# Side-chain substitutions in a minibinder for an allophanate hydrolase domain protein

The target is an allophanate hydrolase C-terminal domain-containing protein from Pseudonocardiales, and the sequence used here may be a single domain of it.

Target sequence: MFLNGTAMAGGADHHLAGGAPCLASTTTAKRYRFHAVGGAYPALEDVGADQGAAVQGEVYELSYEQLRDVLLPGEPAGLELGVIELADGTGSLAMILRRPHPDRPELTDISDLASWRAYRERS

The starting binder is a helical miniprotein of 92 residues: SEEGETPEETIARLRRELRRSVREARNDEEFKAALAIYFLRLFRRVGLIFTFEEARALVDLMRKYRERGYPPEEVMDIVVEAFFESQRRRRQ

Predicted structure:
């Protein structure tokens, strides 16, 4: 599963990865706008092939039980489980921007940074 | 499995485990997680691979039938059969 926010290594919620092995530090394909949702968590928005940025993240191997019992319960209502394109053209699970948004939160486009870690360091 | 199981036996066993998980799923997110893990296991244990576009098409198919009110087990069967159909085309 591709993690691009608070659950990445060094992040406040990294414990939600449950000690699962990090398989890669990589980017998405150039298909996404990257948003800070209410300044609190990141979200990917698919805008089409070559229409967006490549967003930095980490790939983890999670079990079904880890997804069901640990990761999903901690995810905000503004995100949903989906699939994203990695730089190598393969698919990976990720939490993506839920549509429609239940609360219509303020979105700040941070695609120029393309990294939650970088955004957090500047904030 | 590691017990001398054929790829076909592994696929069948993993599908039975998927069906059990689908029956126990309390919401659409748990249902999606069960499907995703099944396909990950097919990749890792059987070597069946798929692209992002194939994965997205399966997610779209799943969403379509769930929105129409199809029961989770029927949607599971529809999505799994669509995956194996796409695999047959790749191997030909």
């Amino acid at each position: 599963m591709f993690l691009n926010g608070t659950a990445m290594a060094g992040g406040a919620d990294h414990h939600l990865a449950g000690g699962a092995p990090c398989l890669a530090s990589t980017t998405t394909a150039k298909r996404y706008r990257f948003h800070a949702v209410g300044g609190a968590y990141p979200a990917l928005e698919d805008v089409g092939a070559d229409q967006g940025a490549a967003v930095q993240g980490e790939v983890y191997e999670l079990s079904y039980e880890q997804l069901r019992d640990v990761l999903l319960p901690g995810e905000p209502a503004g995100l949903e489980l989906g699939v994203i394109e990695l730089a190598d053209g393969t698919g990976s699970l990720a939490m993506i921007l839920r549509r429609p948004h239940p609360d219509r939160p303020e979105l700040t486009d941070i695609s120029d940074l393309a990294s939650w870690r970088a955004y957090r360091e500047r904030s | 499995s590691e017990e001398g199981e054929t790829p076909e036996e592994t696929i069948a066993r993993l599908r039975r485990e998927l069906r059990r998980s689908v029956r126990e799923a309390r919401n659409d997110e748990e249902f999606k997680a069960a499907l995703a893990i099944y396909f990950l296991r097919l990749f890792r244990r059987v070597g069946l691979i798929f692209t992002f576009e194939e994965a997205r098409a399966l997610v779209d198919l799943m969403r379509k039938y769930r929105e129409r009110g199809y029961p989770p087990e029927e949607v599971m069967d529809i999505v799994v059969e669509a995956f194996f159909e796409s695999q047959r085309r790749r191997r030909q």

The site on the target includes a helix carrying Y64, L67 and R68, and strands carrying the hydrophobic L81, V83 and L93. Charged residues such as R31, E61 and E80 also line it.

All structures and binding outcomes described here are computed predictions, and none comes from an experiment. Each variant is made from the best design so far, the incumbent, and compared with it. Substitutions are always in the binder.

## E to Y at position 29, A to M at position 34

This variant is predicted to bind far worse than the starting design. In the binder's second helix, E29 hydrogen-bonds to the backbone of target L81, and A34 rests against target Y64. The variant cannot be placed reliably on the target. Methionine may be too large for the space beside Y64, though either substitution could be responsible.

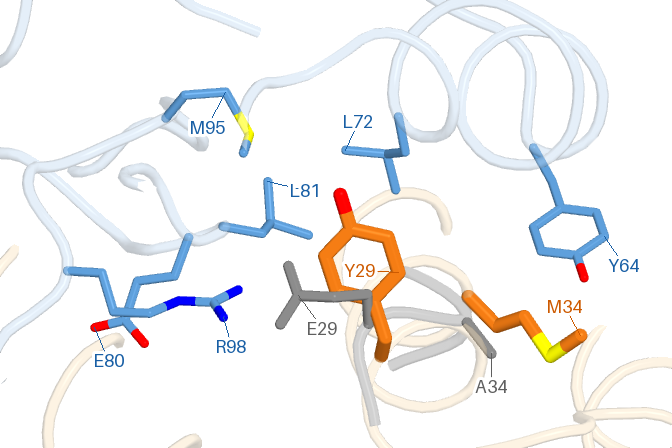
E to Y at position 29 and A to M at position 34 near target Y64, E80 and L81, with old side chains gray, new ones orange and target residues blue. In every panel, a dashed line is a polar contact in that particular model; the text follows the consensus of the predictions, so the two can differ.

## T to K at position 51, R to E at position 56

Predicted binding stays about the same, and the starting design is kept. Binder R56 forms a salt bridge with target D46 but sits near the positive target R31. Glutamate gives up the bridge and trades one repulsion for another, now with D46. The new lysine only grazes target G89 to G91.

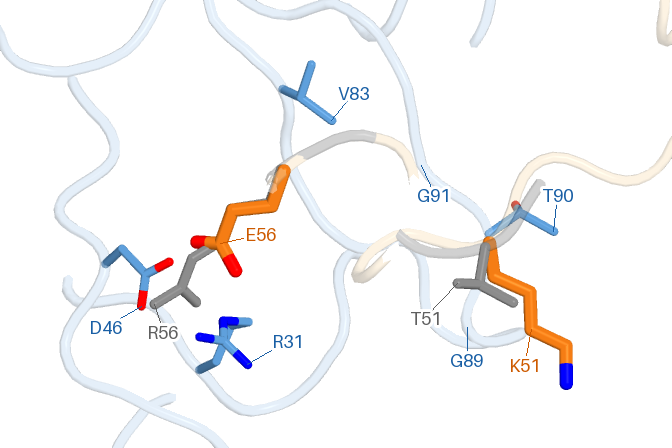
R to E at position 56 and T to K at position 51, with target R31, D46 and G89 to G91.

## A to E at position 33, A to W at position 34

The pair is predicted to bind far worse. Both binder alanines lie against target Y64, and A33 also meets target L67. With no dependable model of the new complex, the likely explanation is that this close-fitting helix face has little room for bulk or charge.

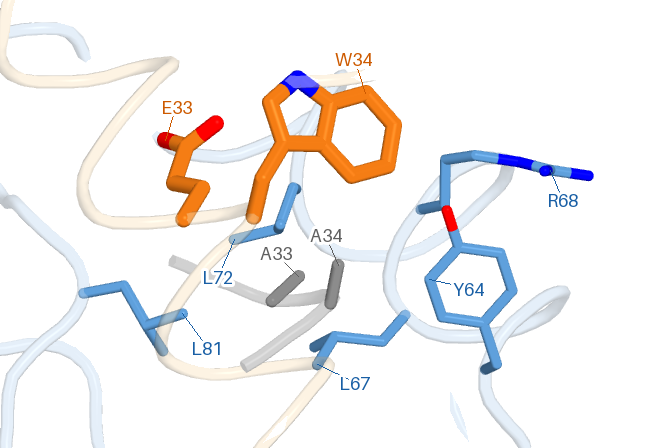
A to E at position 33 and A to W at position 34, beside target Y64, L67 and R68.

## K to L at position 32, F to L at position 50

With these two leucines the design is predicted to bind better, and it becomes the incumbent. Binder K32 forms a salt bridge with target E80 and a hydrogen bond to the backbone of target L81. Leucine exchanges those for nonpolar contact with target L81 and L93, which plausibly suits this greasy patch. Binder L50 brushes target T90 and G91, where F50 has no lasting contact. Either substitution may contribute.

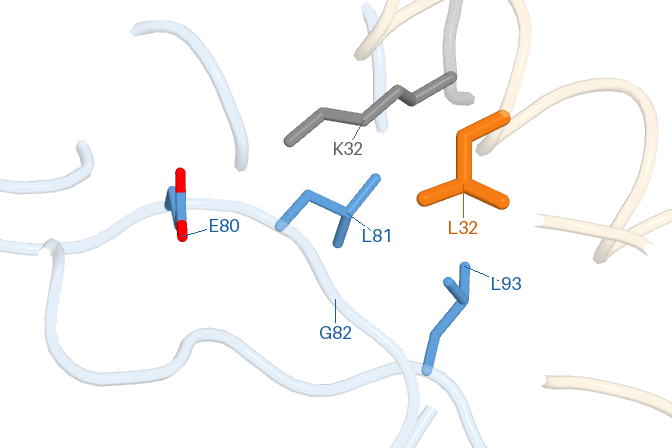
K to L at position 32, with target E80, L81 and L93.

## R to K at position 44, F to Q at position 52

Here the prediction is for far worse binding. Binder R44 pairs with target E61, while F52, in the third helix, nestles among target R31, V83, I84 and E85. The variant has no trustworthy bound arrangement. Since lysine keeps the charge, losing the aromatic ring is the likelier cause, but the pair cannot prove it.

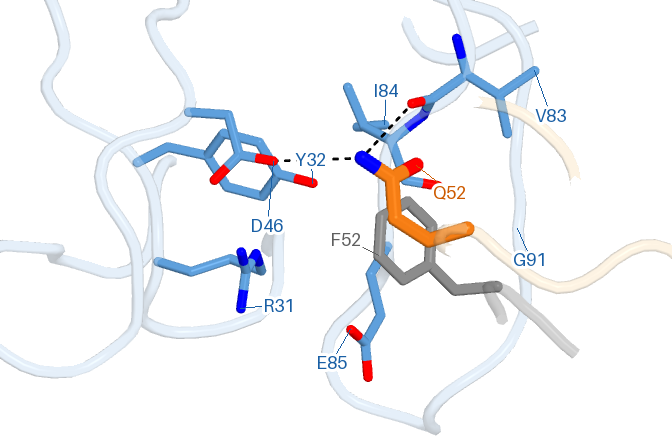
F to Q at position 52, among target R31, V83, I84 and E85.

## L to D at position 32

Aspartate is predicted to bind worse than the incumbent's leucine. It hardly reaches target L81 and loses target L93, and binder E29 also lets go of L81. A short, charged side chain appears poorly matched to this hydrophobic surface.

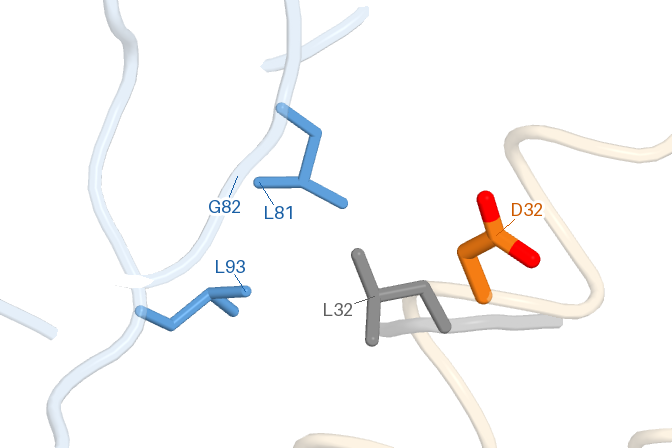
L to D at position 32, with target L81, G82 and L93.

## P to D at position 7, F to Q at position 43

This variant is predicted to bind better, and both substitutions carry forward. Neither position holds a steady contact with the target before or after. Elsewhere, binder E29 gains contact with target L72 and approaches the like-charged target E75. These contacts do not explain the improvement.

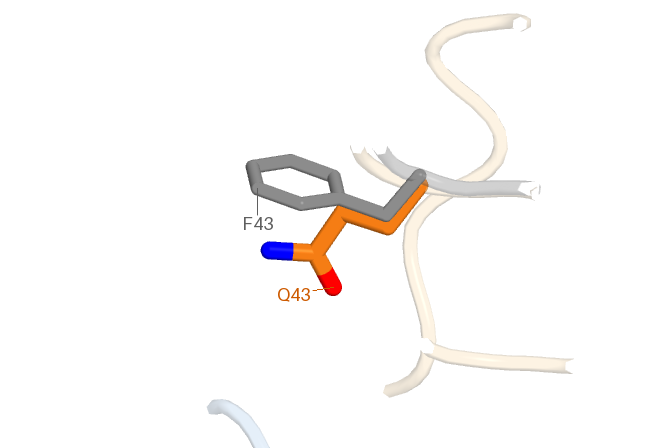
F to Q at position 43, with no target residue near enough to be drawn.

## A to I at position 36

Isoleucine is predicted to bind better and joins the incumbent. Binder A36 touches only target L93, whereas I36 spans both V83 and L93. Nearby contacts shift too: binder I37 gains L93 as binder L32 loses it, and binder A55 meets V83. The larger, branched side chain probably fills space that alanine leaves over the target's hydrophobic strands.

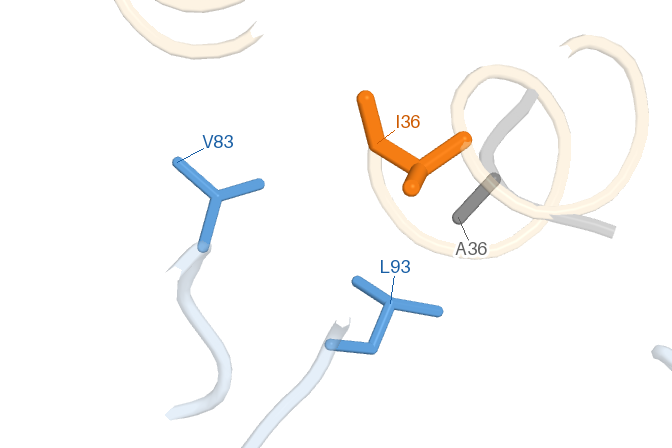
A to I at position 36, with target V83 and L93.

## E to D at position 30, L to V at position 32

Shortening these two side chains leaves predicted binding essentially unchanged, so the incumbent stays. Binder D30 still lies against target R68, and V32 still reaches target L81. Each keeps the chemical character of the residue it replaces, which may be all that is needed here.

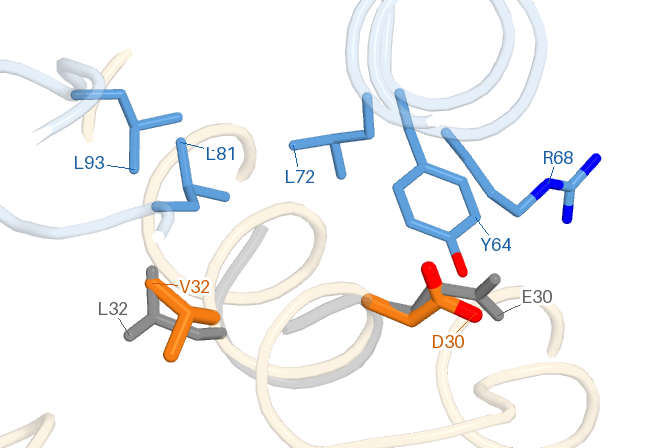
E to D at position 30 and L to V at position 32, with target R68, L81 and L93.

## F to S at position 52, A to S at position 55

The double serine variant is predicted to bind far worse. Binder S52 keeps the backbone hydrogen bond to target G89 and contact with E85, but loses target R31, V83 and I84. Binder S55 only skims V83, where alanine sits snugly. Together they strip nonpolar contact from the strand, and the backbone bond apparently cannot compensate.

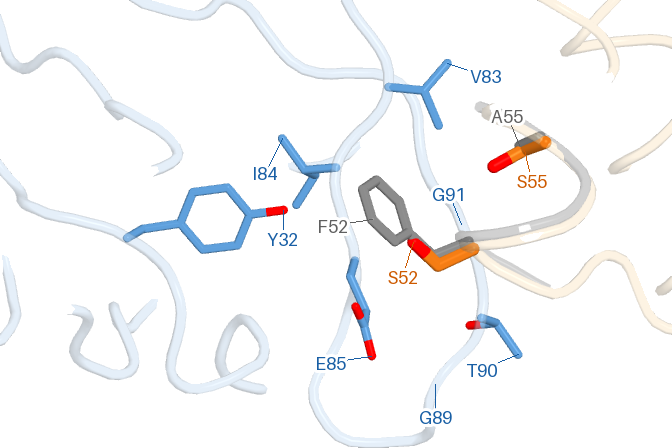
F to S at position 52 and A to S at position 55, with target V83, I84, E85 and G89.

## Q to Y at position 43, A to F at position 55

Binding is predicted to be worse with these two aromatics. Binder F55 keeps alanine's contact with target V83 and adds G91, but the backbone hydrogen bond from binder L50 to G91 disappears, as does binder V59's contact with V83. The ring may wedge the surfaces apart. Binder Y43 also loses glutamine's faint touch on target T90.

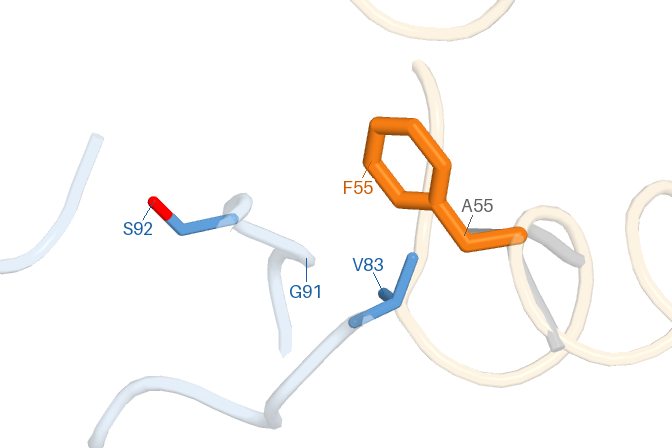
A to F at position 55, with target V83, G91 and S92.

## F to Y at position 52, R to Y at position 63

This variant is predicted to bind about as well as the incumbent, which remains. Binder Y52 reproduces the contacts of phenylalanine, suggesting that either ring serves. Binder R63 only just reaches target L81 and Y63 makes no lasting contact, so little seems at stake there.

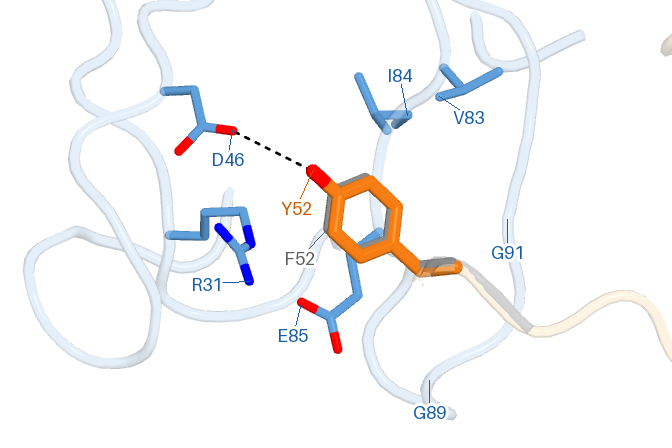
F to Y at position 52, with target R31, V83, I84 and E85.

## E to Y at position 30, L to F at position 40

Predicted binding hardly moves, and neither substitution is kept. Binder Y30 retains target R68 and adds L72. Binder F40 reaches target L23 and E61, where leucine merely brushes G91. Meanwhile binder A55 and V59 both lose target V83, so gains in one place may be offset in another.

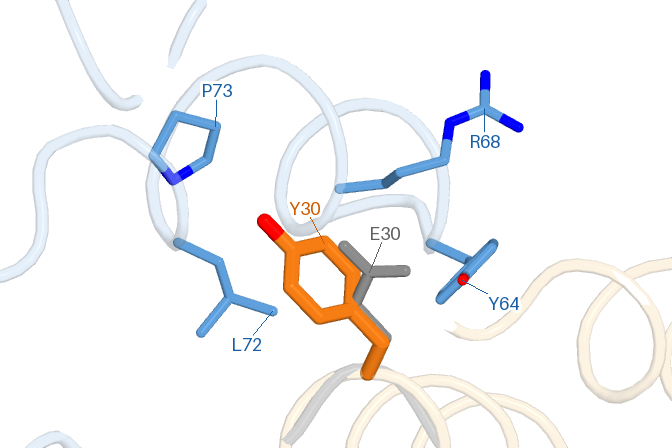
E to Y at position 30, with target Y64, R68 and L72.

## F to D at position 52

This single substitution is predicted to bind far worse, and it yields no reliable complex. Aspartate removes the ring that covers target R31, V83, I84 and E85, and would put a negative charge near E85. Because nothing else changes, the loss belongs to position 52, which strengthens the suspicion that glutamine and serine there hurt the earlier pairs.

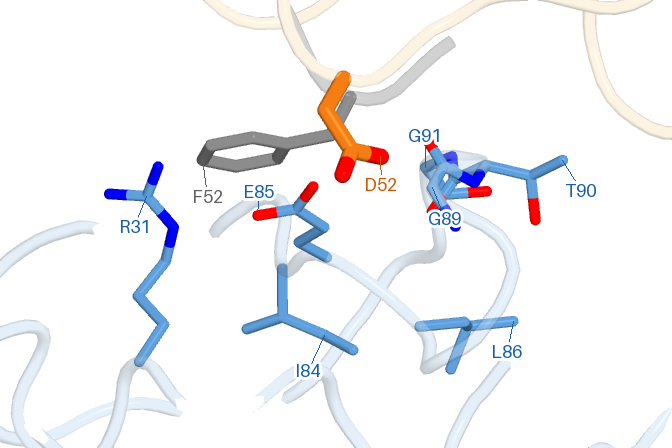
F to D at position 52, laid onto the incumbent's pose, with target R31, I84 and E85.

## E to D at position 30

On its own, this substitution makes no appreciable difference to predicted binding, and glutamate stays. Both acids lie against target R68. Tyrosine does so too in an earlier pair, so the position looks permissive.

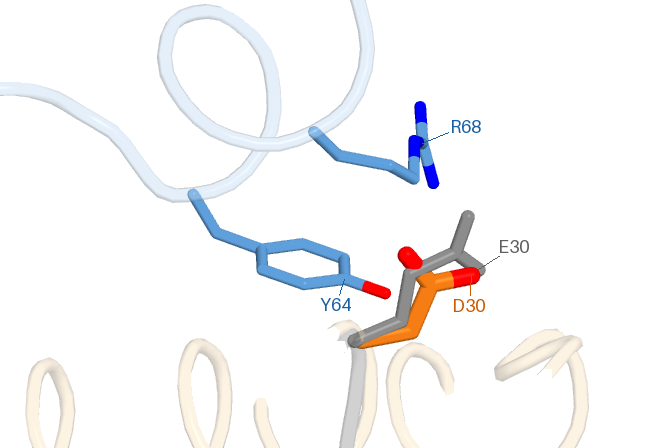
E to D at position 30, with target Y64 and R68.

## V to R at position 59

Arginine is predicted to bind about as well as valine and is not adopted. It keeps the contact with target V83, perhaps through the nonpolar stem of its side chain. Binder L32 loses target L81 and binder E53 loses its salt bridge to target R31, with no evident net cost.

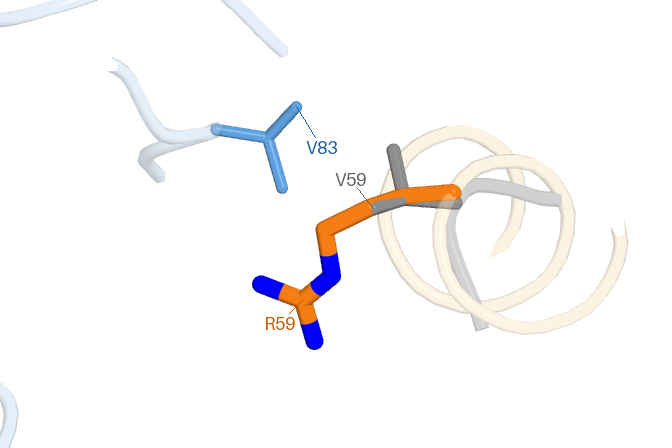
V to R at position 59, beside target V83.

## T to I at position 51, A to Q at position 55

The result is predicted to bind worse. Either residue at position 51 only grazes target G89 to G91. Binder Q55 keeps target V83, adds G91 and hydrogen-bonds to the backbone of target S92. However, binder E53 loses its bridge to target R31 and nears the like-charged target E85. As with phenylalanine, extra bulk at position 55 may disturb its neighbors.

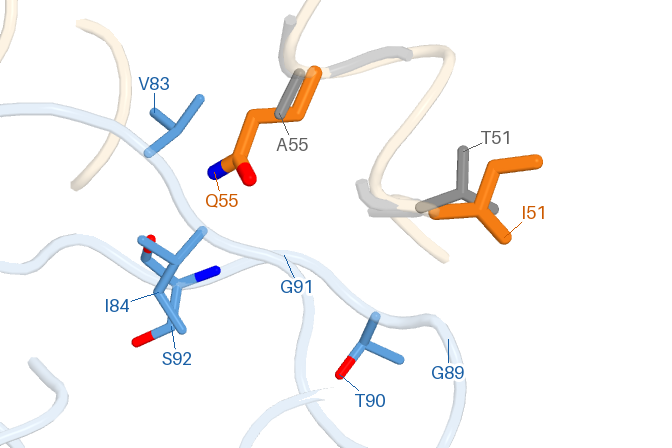
A to Q at position 55 and T to I at position 51, with target V83 and G89 to S92.

## A to I at position 25, I to W at position 36

Worse binding is predicted for this pair. Position 25 touches target Y64 only lightly either way. Binder W36 keeps target V83 and L93 and extends to G91 and S92, but binder I37 loses L93. The salt bridges from binder E24 to target R68 and binder E29 to target R98 also break. Tryptophan probably overfills the space that isoleucine fits.

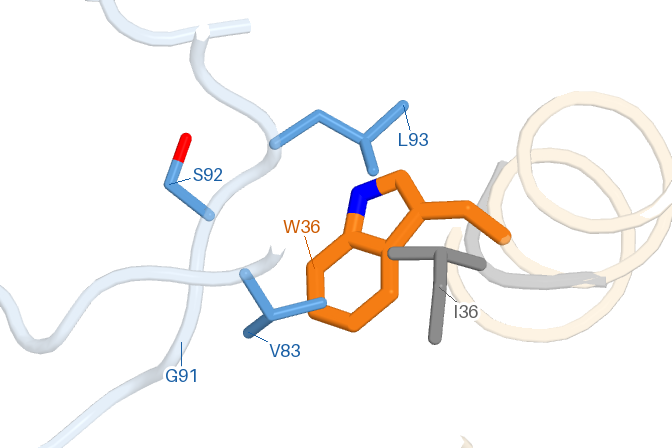
I to W at position 36, with target V83, G91, S92 and L93.

## I to Q at position 37, F to Y at position 52

Predicted binding is level with the incumbent, which stays. Binder Q37 gives up isoleucine's contacts with target Y64, L67 and L93 for a hydrogen bond to the backbone of target L62. Binder Y52 keeps the ring's contacts and here adds a hydrogen bond to target D46. The new polar bonds may balance the lost packing.

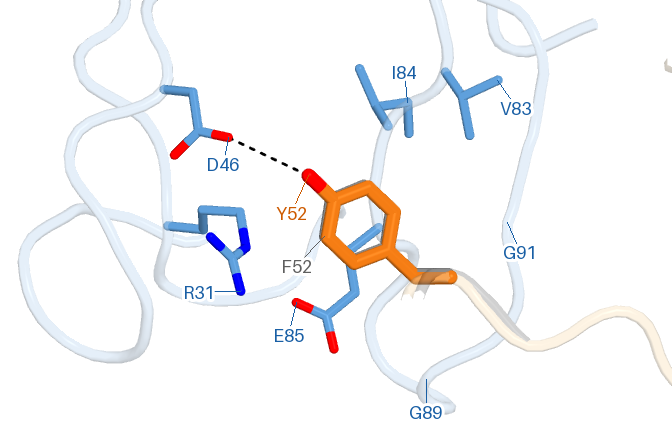
F to Y at position 52, with target R31, D46, V83 and E85.

## The best design

The best design is predicted to bind far better than the start, and its interface is modelled with confidence. It carries P to D at position 7, K to L at position 32, A to I at position 36, F to Q at position 43 and F to L at position 50.

Final sequence: SEEGETDEETIARLRRELRRSVREARNDEEFLAALIIYFLRLQRRVGLILTFEEARALVDLMRKYRERGYPPEEVMDIVVEAFFESQRRRRQ

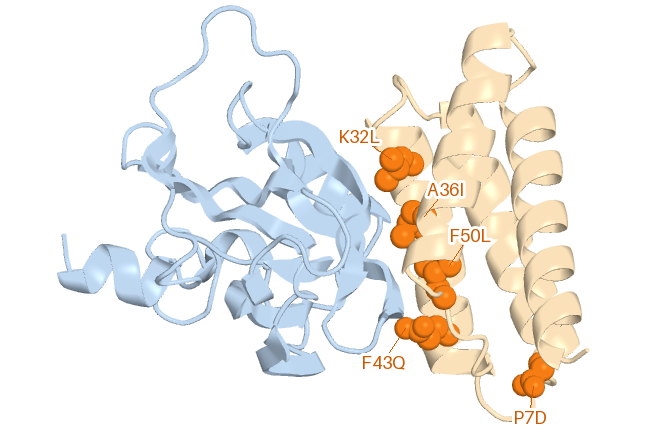
The whole final complex, with the target pale blue, the binder pale orange and side chains that differ from the start as orange spheres.

## What this target wants from a binder

The predictions favor well-fitted nonpolar contact with the target's strands. The clearest preference is an aromatic ring, phenylalanine or tyrosine, at binder position 52, against target R31 and V83 to E85. Position 36 does best with a medium hydrophobic residue such as isoleucine over target V83 and L93, and position 32 suits leucine or valine beside target L81.

Where the surfaces come close, the predictions favor alanine: at binder positions 33 and 34 against target Y64, and at 55 against target V83. That advice rests on paired substitutions, so it is less certain for each position alone.

Around this core, the model shows backbone hydrogen bonds from binder positions 50 and 52 to target G91 and G89, and salt bridges from binder E24, E29, R44 and E53. The bridges from E29 and E53 can be lost at little predicted cost, and positions 30, 56, 59 and 63 tolerate the changes tried.

The choices to avoid are small or polar replacements for the ring at 52, aspartate at 32, and probably tryptophan at 36 or bulk at the three alanines. A larger side chain often touches more of the target while its neighbors lose their hold, so added contact alone does not mean better predicted binding.